# Designing a minibinder for a Streptomyces NUDIX domain-containing protein

The target is a NUDIX domain-containing protein from Streptomyces.

Target sequence: MSASVFFTDEHDRPVQLHSVYSPEHPWQWPGGTAETGERPWETAVRETAEETGLVVPGPPRLLAAVFGLPGPGFPSSTVTFVFDGGRLTGEQFASIVLAPEEHDELRALPLEQWRALMPVGDFDRLTAVMEARRSGMAAYVGAWDWDIGPDGPVTHAGEAAQ

Starting binder sequence: MRRRRRKLSPRERRRLAREIRKVPKSDDIARIKRSVEVDDDGDNIVTVTFIDGETDEPSGVLILRLRARRR

Computed backbone of the complex, before any changes:
């Protein structure tokens, strides 16, 4: 089980982090795999603090549950819970400290500018999360593929991603 | 840990956070880049570049040497 936190800046532009190790999913939300005994919200808060230094305020608001397809790159079925982190102030955004082993860049971009930077499945997931925040109805994303990168199937498929 | 980058200690991360807060930069930052290079002595040279969201130009830079770990 994994958990992530979706942020925008104060202009409602999605905030994403650039992976230093995943050509398949180069732009990511803060998040990761649960530790033993963690609930999804606990995982989301812990991973966000580790990767960005941000404190995610409660109560938990779910935006999506994402089913990750098993494949060569990640041989198990996965579920990811995506929680709403809200809007970052300019000061909060500028104060982010990236974990260098995970990410080397962060960006706030208008939604449509993300389309060209990520796989179609990732962009569809991003769109679903944006809609869930707007509507107040959590999304079910029933198929997301670990092994499809921005330019199609990854040539180095077979390595587990985070 | 697939890359040659050295993981930052909790102390190093706190120092970086303090130094970031001191960097003069514009009010509308929309992109932050971080690079890490290892010098000849094994120290991490960390560069953090703050990029303005309106101009897409750098408006602040931090360069910090993090000493090779010793006990």
């Amino acid at each position: 089980m994994s958990a992530s936190v979706f942020f925008t800046d104060e202009h409602d532009r999605p905030v994403q982090l650039h992976s230093v190790y995943s050509p398949e999913h180069p732009w990511q939300w803060p998040g990761g795999t649960a530790e033993t005994g963690e609930r999804p919200w606990e995982t989301a808060v812990r991973e966000t603090a580790e990767e960005t230094g941000l404190v995610v305020p409660g109560p938990p608001r779910l935006l999506a549950a994402v089913f990750g397809l098993p494949g060569p790159g990640f041989p198990s079925s996965t579920v990811t819970f995506v929680f709403d982190g809200g809007r970052l102030t300019g000061e909060q955004f500028a104060s982010i400290v990236l974990a260098p082993e995970e990410h080397d860049e962060l960006r706030a971009l208008p939604l449509e500018q993300w389309r060209a930077l990520m796989p179609v499945g990732d962009f569809d997931r991003l769109t679903a999360v944006m809609e869930a925040r707007r509507s107040g109805m959590a999304a079910y994303v029933g198929a997301w593929d670990w092994d499809i990168g921005p330019d199609g199937p990854v040539t180095h498929a077979g390595e587990a991603a985070q | 840990m697939r890359r040659r980058r050295r993981k930052l200690s909790p102390r190093e991360r706190r120092r970086l956070a303090r130094e970031i807060r001191k960097v003069p930069k514009s009010d509308d930052i929309a992109r932050i880049k971080r690079s890490v290079e290892v010098d000849d002595d094994g120290d991490n040279i960390v560069t953090v570049t703050f990029i303005d969201g309106e101009t897409d130009e750098p408006s602040g830079v931090l360069i910090l040497r993090l000493r090779a770990r010793r006990r």

Nothing here has been assayed: the structures and all effects on binding are computed.

## Step 1: A30->V/K33->N

With A30->V/K33->N, affinity for the target will probably fall steeply. Both positions lie in the binder's first strand, and both keep their contacts: V30 still makes a backbone hydrogen bond to target A108, and N33 still rests against target E105. Binder R34 stops packing against target D104, but that hardly explains so large a drop, and the two replacements cannot be separated. The starting sequence remains the working design.

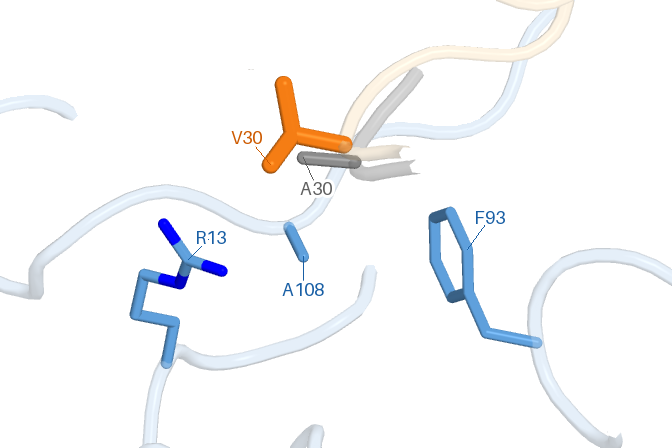
A30->V near target R13, F93 and A108, with the old side chain in gray, the new one in orange and target residues in blue. Here and below, any dashes link polar atoms that lie close in one sampled model; the text goes by what most predictions agree on, which may be fewer bonds.

## Step 2: I32->M

I32->M is expected to leave the complex about as stable as before. In the first strand, isoleucine sits against target F93, A94 and L106 and pairs its backbone with L106. Methionine keeps both interactions with L106 but trades F93 and A94 for I96. One medium-sized hydrophobic side chain apparently substitutes for another here. I32 stays.

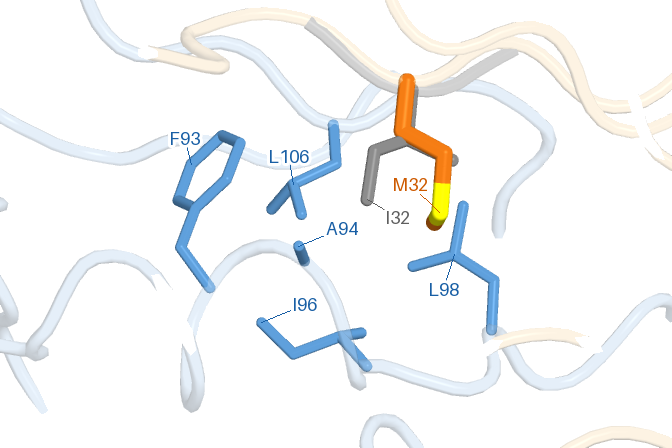
I32->M among target F93, A94, I96, L98 and L106.

## Step 3: I29->V/F50->L

For I29->V/F50->L, no real effect on affinity is predicted. In the loop before the first strand, V29 keeps isoleucine's contact with target F93 and adds A94. Position 50, in the second strand, only grazes A94 as either phenylalanine or leucine, while binder R34 loses its packing with target D104. These conservative replacements seem to preserve enough nonpolar contact, but neither is kept.

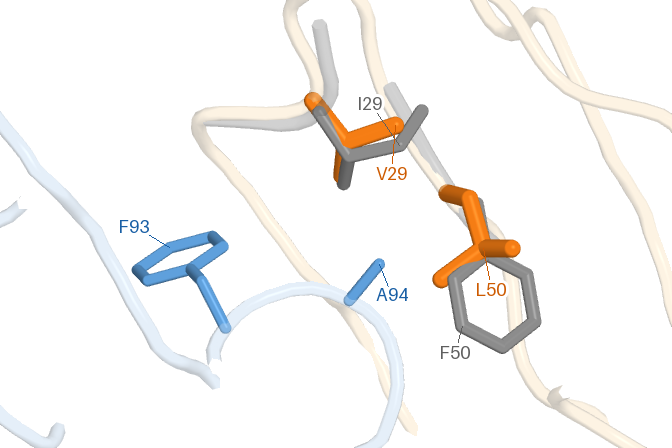
I29->V/F50->L beside target F93 and A94.

## Step 4: R13->M/R34->H

One would expect R13->M/R34->H to bind more tightly than the working design. In the binder's first helix, R13 gives up a hydrogen bond to the backbone of target E50, and methionine settles against target V97 and A99. In the first strand, H34 retains the backbone pairing with target D104, but its side chain leaves P100 and D104 for L98, packing there and hydrogen-bonding to the backbone. Binder I20 also gains contact with target S95 and V97.

A closer fit along this largely nonpolar stretch may account for the gain, though neither replacement can take the credit alone. Both enter the working design.

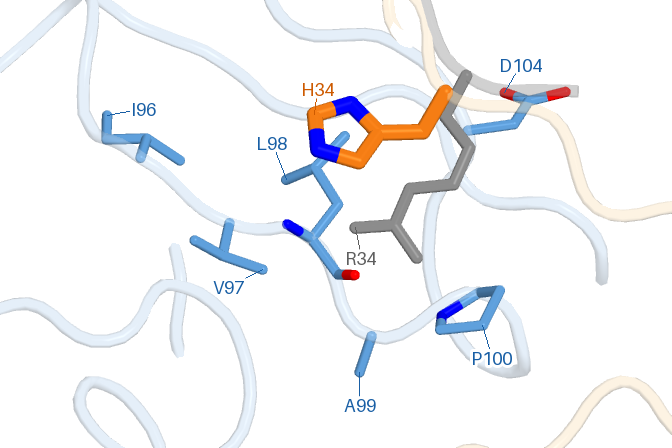
R34->H with target I96, V97, L98, A99, P100 and D104.

## Step 5: R5->H/R6->P

The R5->H/R6->P variant is predicted to bind more tightly than the working design. In the binder's N-terminal loop, R5 has no persistent partner, whereas histidine reaches target V20. R6 loses its hydrogen bond to the backbone of target P100, and proline only brushes P100 and E101. The new V20 contact could help, as could proline's stiffening of a flexible tail. Both replacements are carried forward.

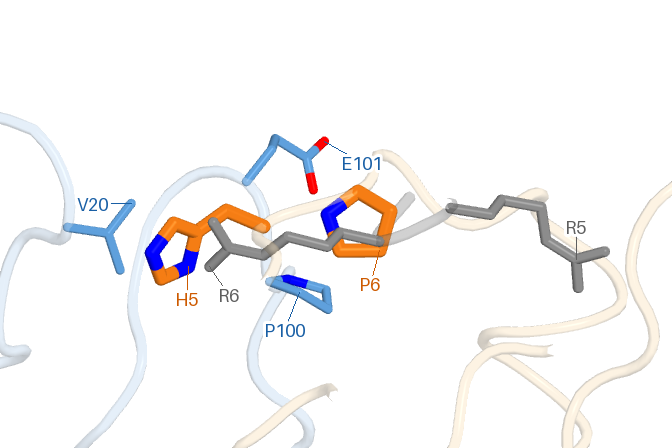
R5->H/R6->P near target V20, P100 and E101.

## Step 6: I32->Y

With I32->Y, affinity will probably drop sharply. Tyrosine keeps the packing and backbone bond with target L106, but leaves F93 and A94 for I96 and L98. Binder I29 picks up target A94, and H34 picks up P100. Since methionine also leaves F93 and A94 without penalty, that loss is unlikely to be the whole cause. More plausibly, a rigid, bulky ring with a hydroxyl fits this hydrophobic site poorly. I32 stays.

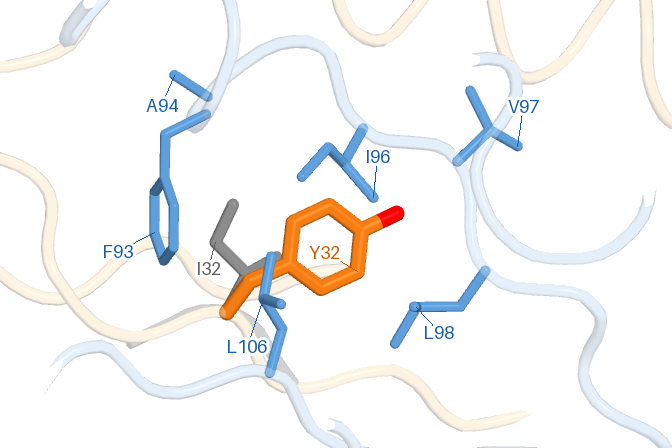
I32->Y among target F93, A94, I96, V97, L98 and L106.

## Step 7: R31->A

R31->A is expected to leave the strength of the complex essentially unchanged. This first-strand arginine forms a salt bridge with target E105 but also lies against the like-charged R107. Alanine removes attraction and repulsion together while still touching R107, so the two may roughly cancel. Binder M13 also loses target A99. R31 is retained.

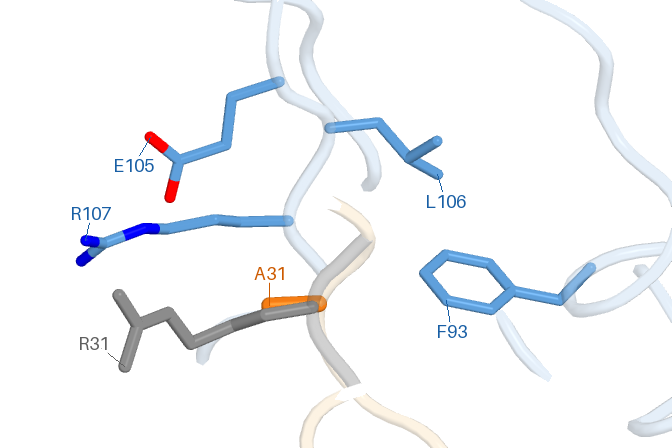
R31->A beside target F93, E105, L106 and R107.

## Step 8: K33->R

The predicted effect of K33->R on affinity is negligible. Both side chains are long and positive, and both lie against target E105, so the guanidinium group appears to add nothing useful. The working design keeps K33.

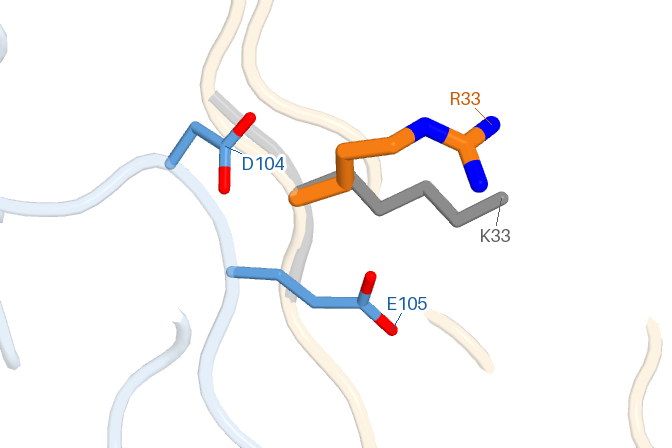
K33->R next to target D104 and E105.

## Step 9: L8->Q/I32->E

One would expect L8->Q/I32->E to bind far more weakly than the working design. Binder L8, in the N-terminal loop, normally covers target P100, while I32 fills the site formed by F93, A94 and L106. The variant cannot be placed reliably on the target, so its contacts are unknown. Burying a carboxylate at position 32 would be costly, but the polar replacement at position 8 could contribute too. Neither is adopted.

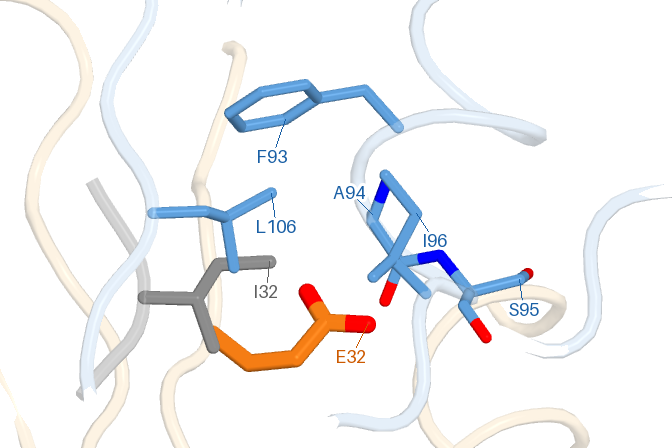
I32->E, overlaid on the earlier design's pose, with target F93, A94, S95, I96 and L106.

## Step 10: I20->L/R31->G

The I20->L/R31->G variant is predicted to bind less tightly than the working design. In the first helix, L20 keeps target V97 but loses S95. G31 gives up the salt bridge with target E105 and only skims F93, L106 and R107. Elsewhere, binder I29 gains target A94, binder D56 forms a salt bridge with R107, and M13 loses A99.

Alanine is tolerated at position 31, so the missing arginine is an unlikely explanation. Glycine may loosen the strand, or leucine may fit less well than isoleucine. Both are discarded.

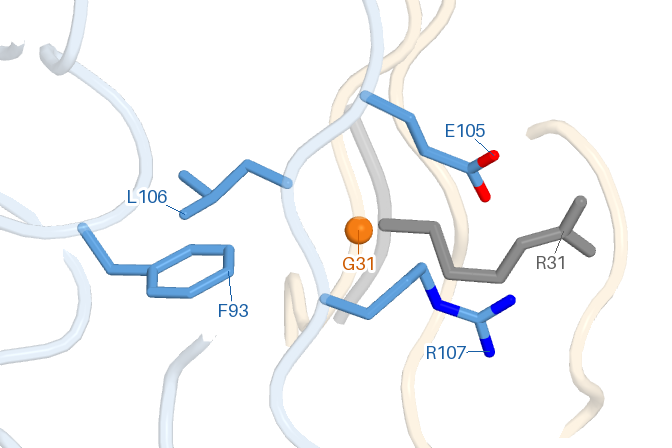
R31->G beside target F93, E105, L106 and R107.

## Step 11: M13->L/R31->A

With M13->L/R31->A, affinity will probably hold steady. Methionine's packing against target V97 and A99 gives way to glancing contacts with V97, L98 and P100, and A31 again touches R107 without the E105 salt bridge. As R31->A alone makes little difference, snug packing at position 13 also looks dispensable. The working design is unchanged.

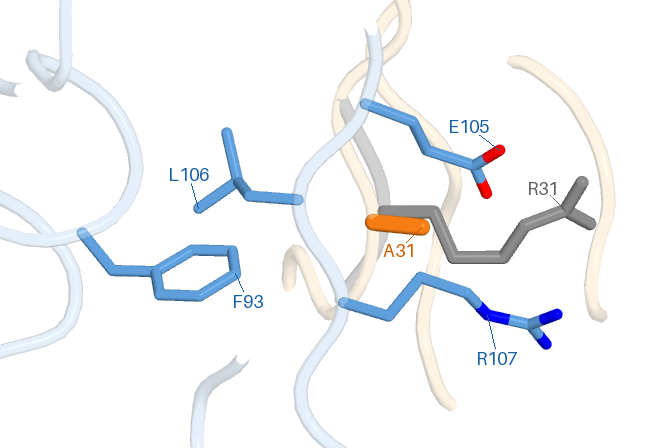
R31->A with target F93, E105, L106 and R107.

## Step 12: L16->R

L16->R is expected to weaken the complex severely. Leucine extends from the binder's first helix onto target V97, and with arginine there the model finds no dependable binding arrangement. The likely reason is that a long, charged side chain disrupts the hydrophobic contact holding the helix against the target. L16 stays.

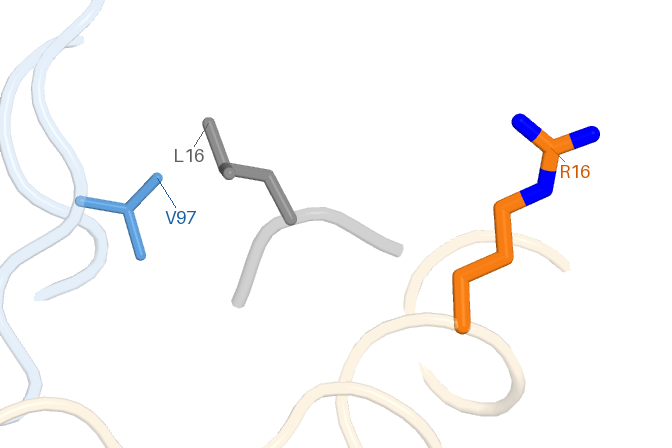
L16->R, overlaid on the earlier design's pose, beside target V97.

## Step 13: M13->E/A30->Y

For M13->E/A30->Y, the predicted effect on affinity is close to nil. E13 loses target A99 and makes only slight contact with V97. Y30 preserves the backbone bond to target A108 and lays its ring against L109, while binder R31 and F50 gain packing with target E105 and A94, respectively. Either both positions are permissive or the gains offset the losses. Neither replacement is kept.

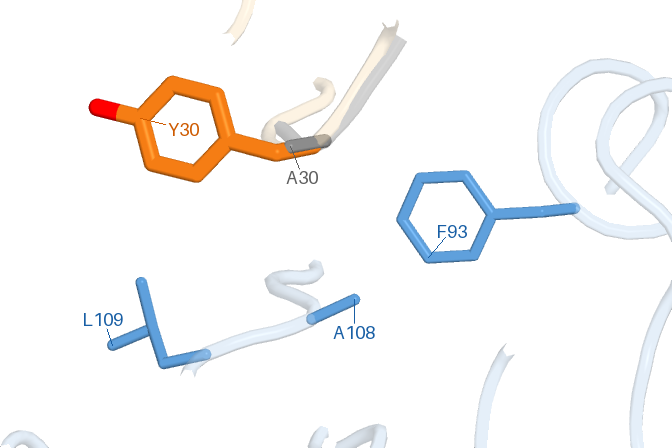
A30->Y near target F93, A108 and L109.

## Step 14: K7->R

One would expect K7->R to bind about as tightly as the working design. In the N-terminal loop, arginine keeps lysine's contact with target E101 and adds a salt bridge to it. Such pairs often gain little where water competes for both charges, which may be the case here. K7 remains.

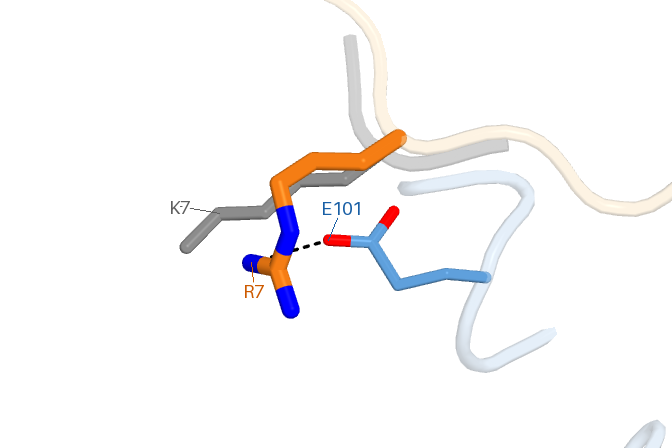
K7->R beside target E101.

## Step 15: H34->L

The H34->L variant is predicted to bind more tightly than the working design. In that design, H34 lies against target L98 and D104 and pairs its backbone with D104. Leucine keeps all of this and also reaches P100. Binder P6 gains a backbone hydrogen bond with target E101 and R31 gains packing with E105, although M13 loses A99.

This gain belongs to a single replacement. The nonpolar surface of L98 and P100 probably suits leucine better than a polar ring or the original arginine. L34 joins the working design.

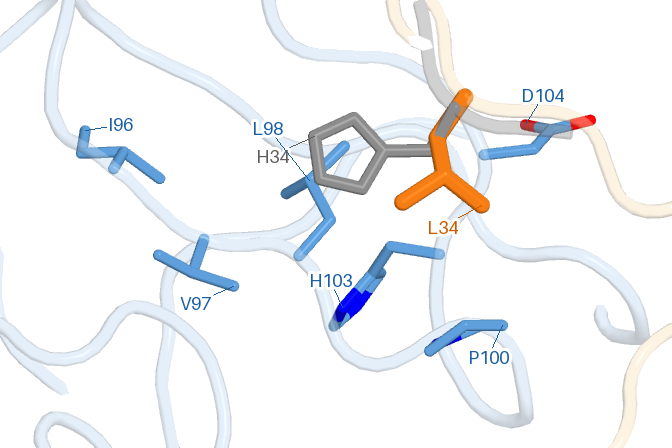
H34->L with target I96, V97, L98, P100, H103 and D104.

## Step 16: I32->N/F50->T

With I32->N/F50->T, affinity will probably fall a long way. N32 keeps its interactions with target L106 and hydrogen-bonds to the backbone of F93, but no longer packs against F93 or A94. T50 loses even the faint contact with A94. The binder's tail also shifts: R4 meets target Y21, H5 moves from V20 to P100, and P6 loses its bond to E101. Binder R31 stops packing against target E105.

A hydrogen bond probably cannot repay the loss of hydrophobic packing at position 32, though T50 may share the blame. Neither is adopted.

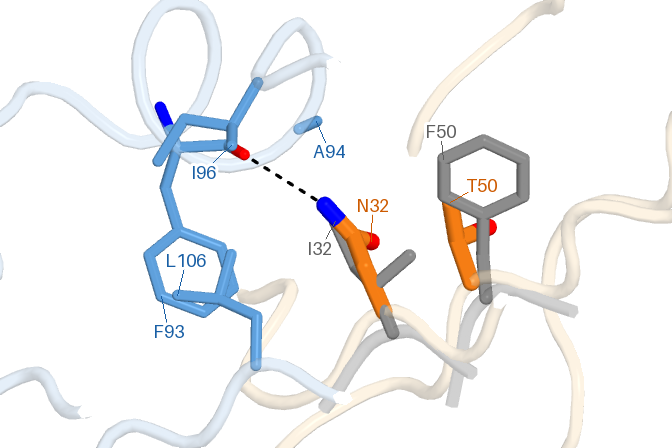
I32->N/F50->T among target F93, A94, I96 and L106.

## Step 17: I29->V/F50->W

I29->V/F50->W is expected to leave the complex much as strong as it was. V29 keeps the contact with target F93. Tryptophan reaches A94 more fully than phenylalanine, packing against it and hydrogen-bonding to its backbone. Why these additions bring no predicted gain is not apparent from the contacts. Neither replacement is kept.

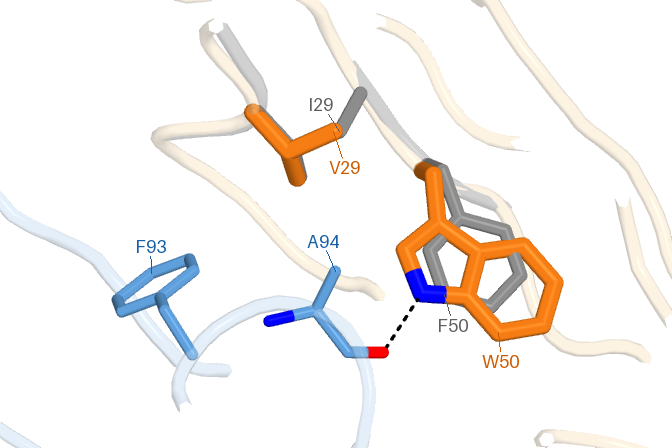
I29->V/F50->W beside target F93 and A94.

## The final design

The best design is the one from step 15, which differs from the start by R5->H/R6->P/R13->M/R34->L. It is predicted to bind far more tightly than the starting binder, with a confidently modelled interface.

Final binder sequence: MRRRHPKLSPREMRRLAREIRKVPKSDDIARIKLSVEVDDDGDNIVTVTFIDGETDEPSGVLILRLRARRR

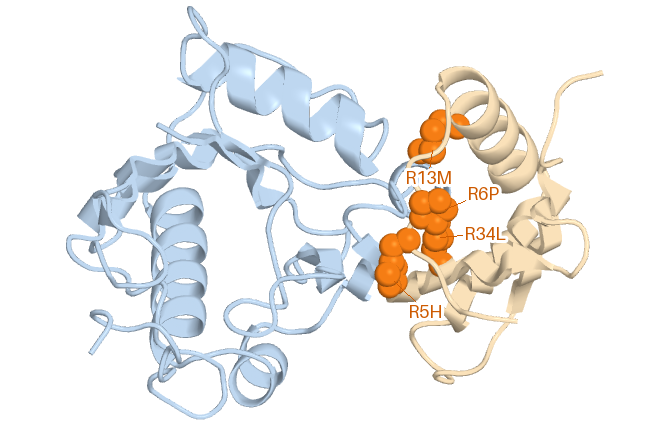
The final complex, with the target in pale blue, the binder in pale orange and side chains that differ from the start as orange spheres.

## What this target wants from a binder

The predictions favor a binder strand that pairs through its backbone at positions 30, 32 and 34 with target A108, L106 and D104, backed by hydrophobic side chains. Position 32 wants isoleucine or methionine against target L106 and its neighbors. Tyrosine there is strongly disfavored, as are the paired replacements containing glutamate or asparagine. Position 34 does best with leucine against target L98 and P100.

In the helix, the predictions favor leucine over arginine at position 16, against target V97, with I20 alongside. In the tail they favor H5 and P6 together, with L8 left covering target P100. Positions 13, 29 and 50 appear more forgiving, and salt bridges from positions 7 and 31 offer little predicted benefit. Avoid charged or polar side chains at the hydrophobic contacts of positions 16 and 32, and treat A30->V/K33->N and I20->L/R31->G as unfavorable pairs whose individual effects remain unresolved.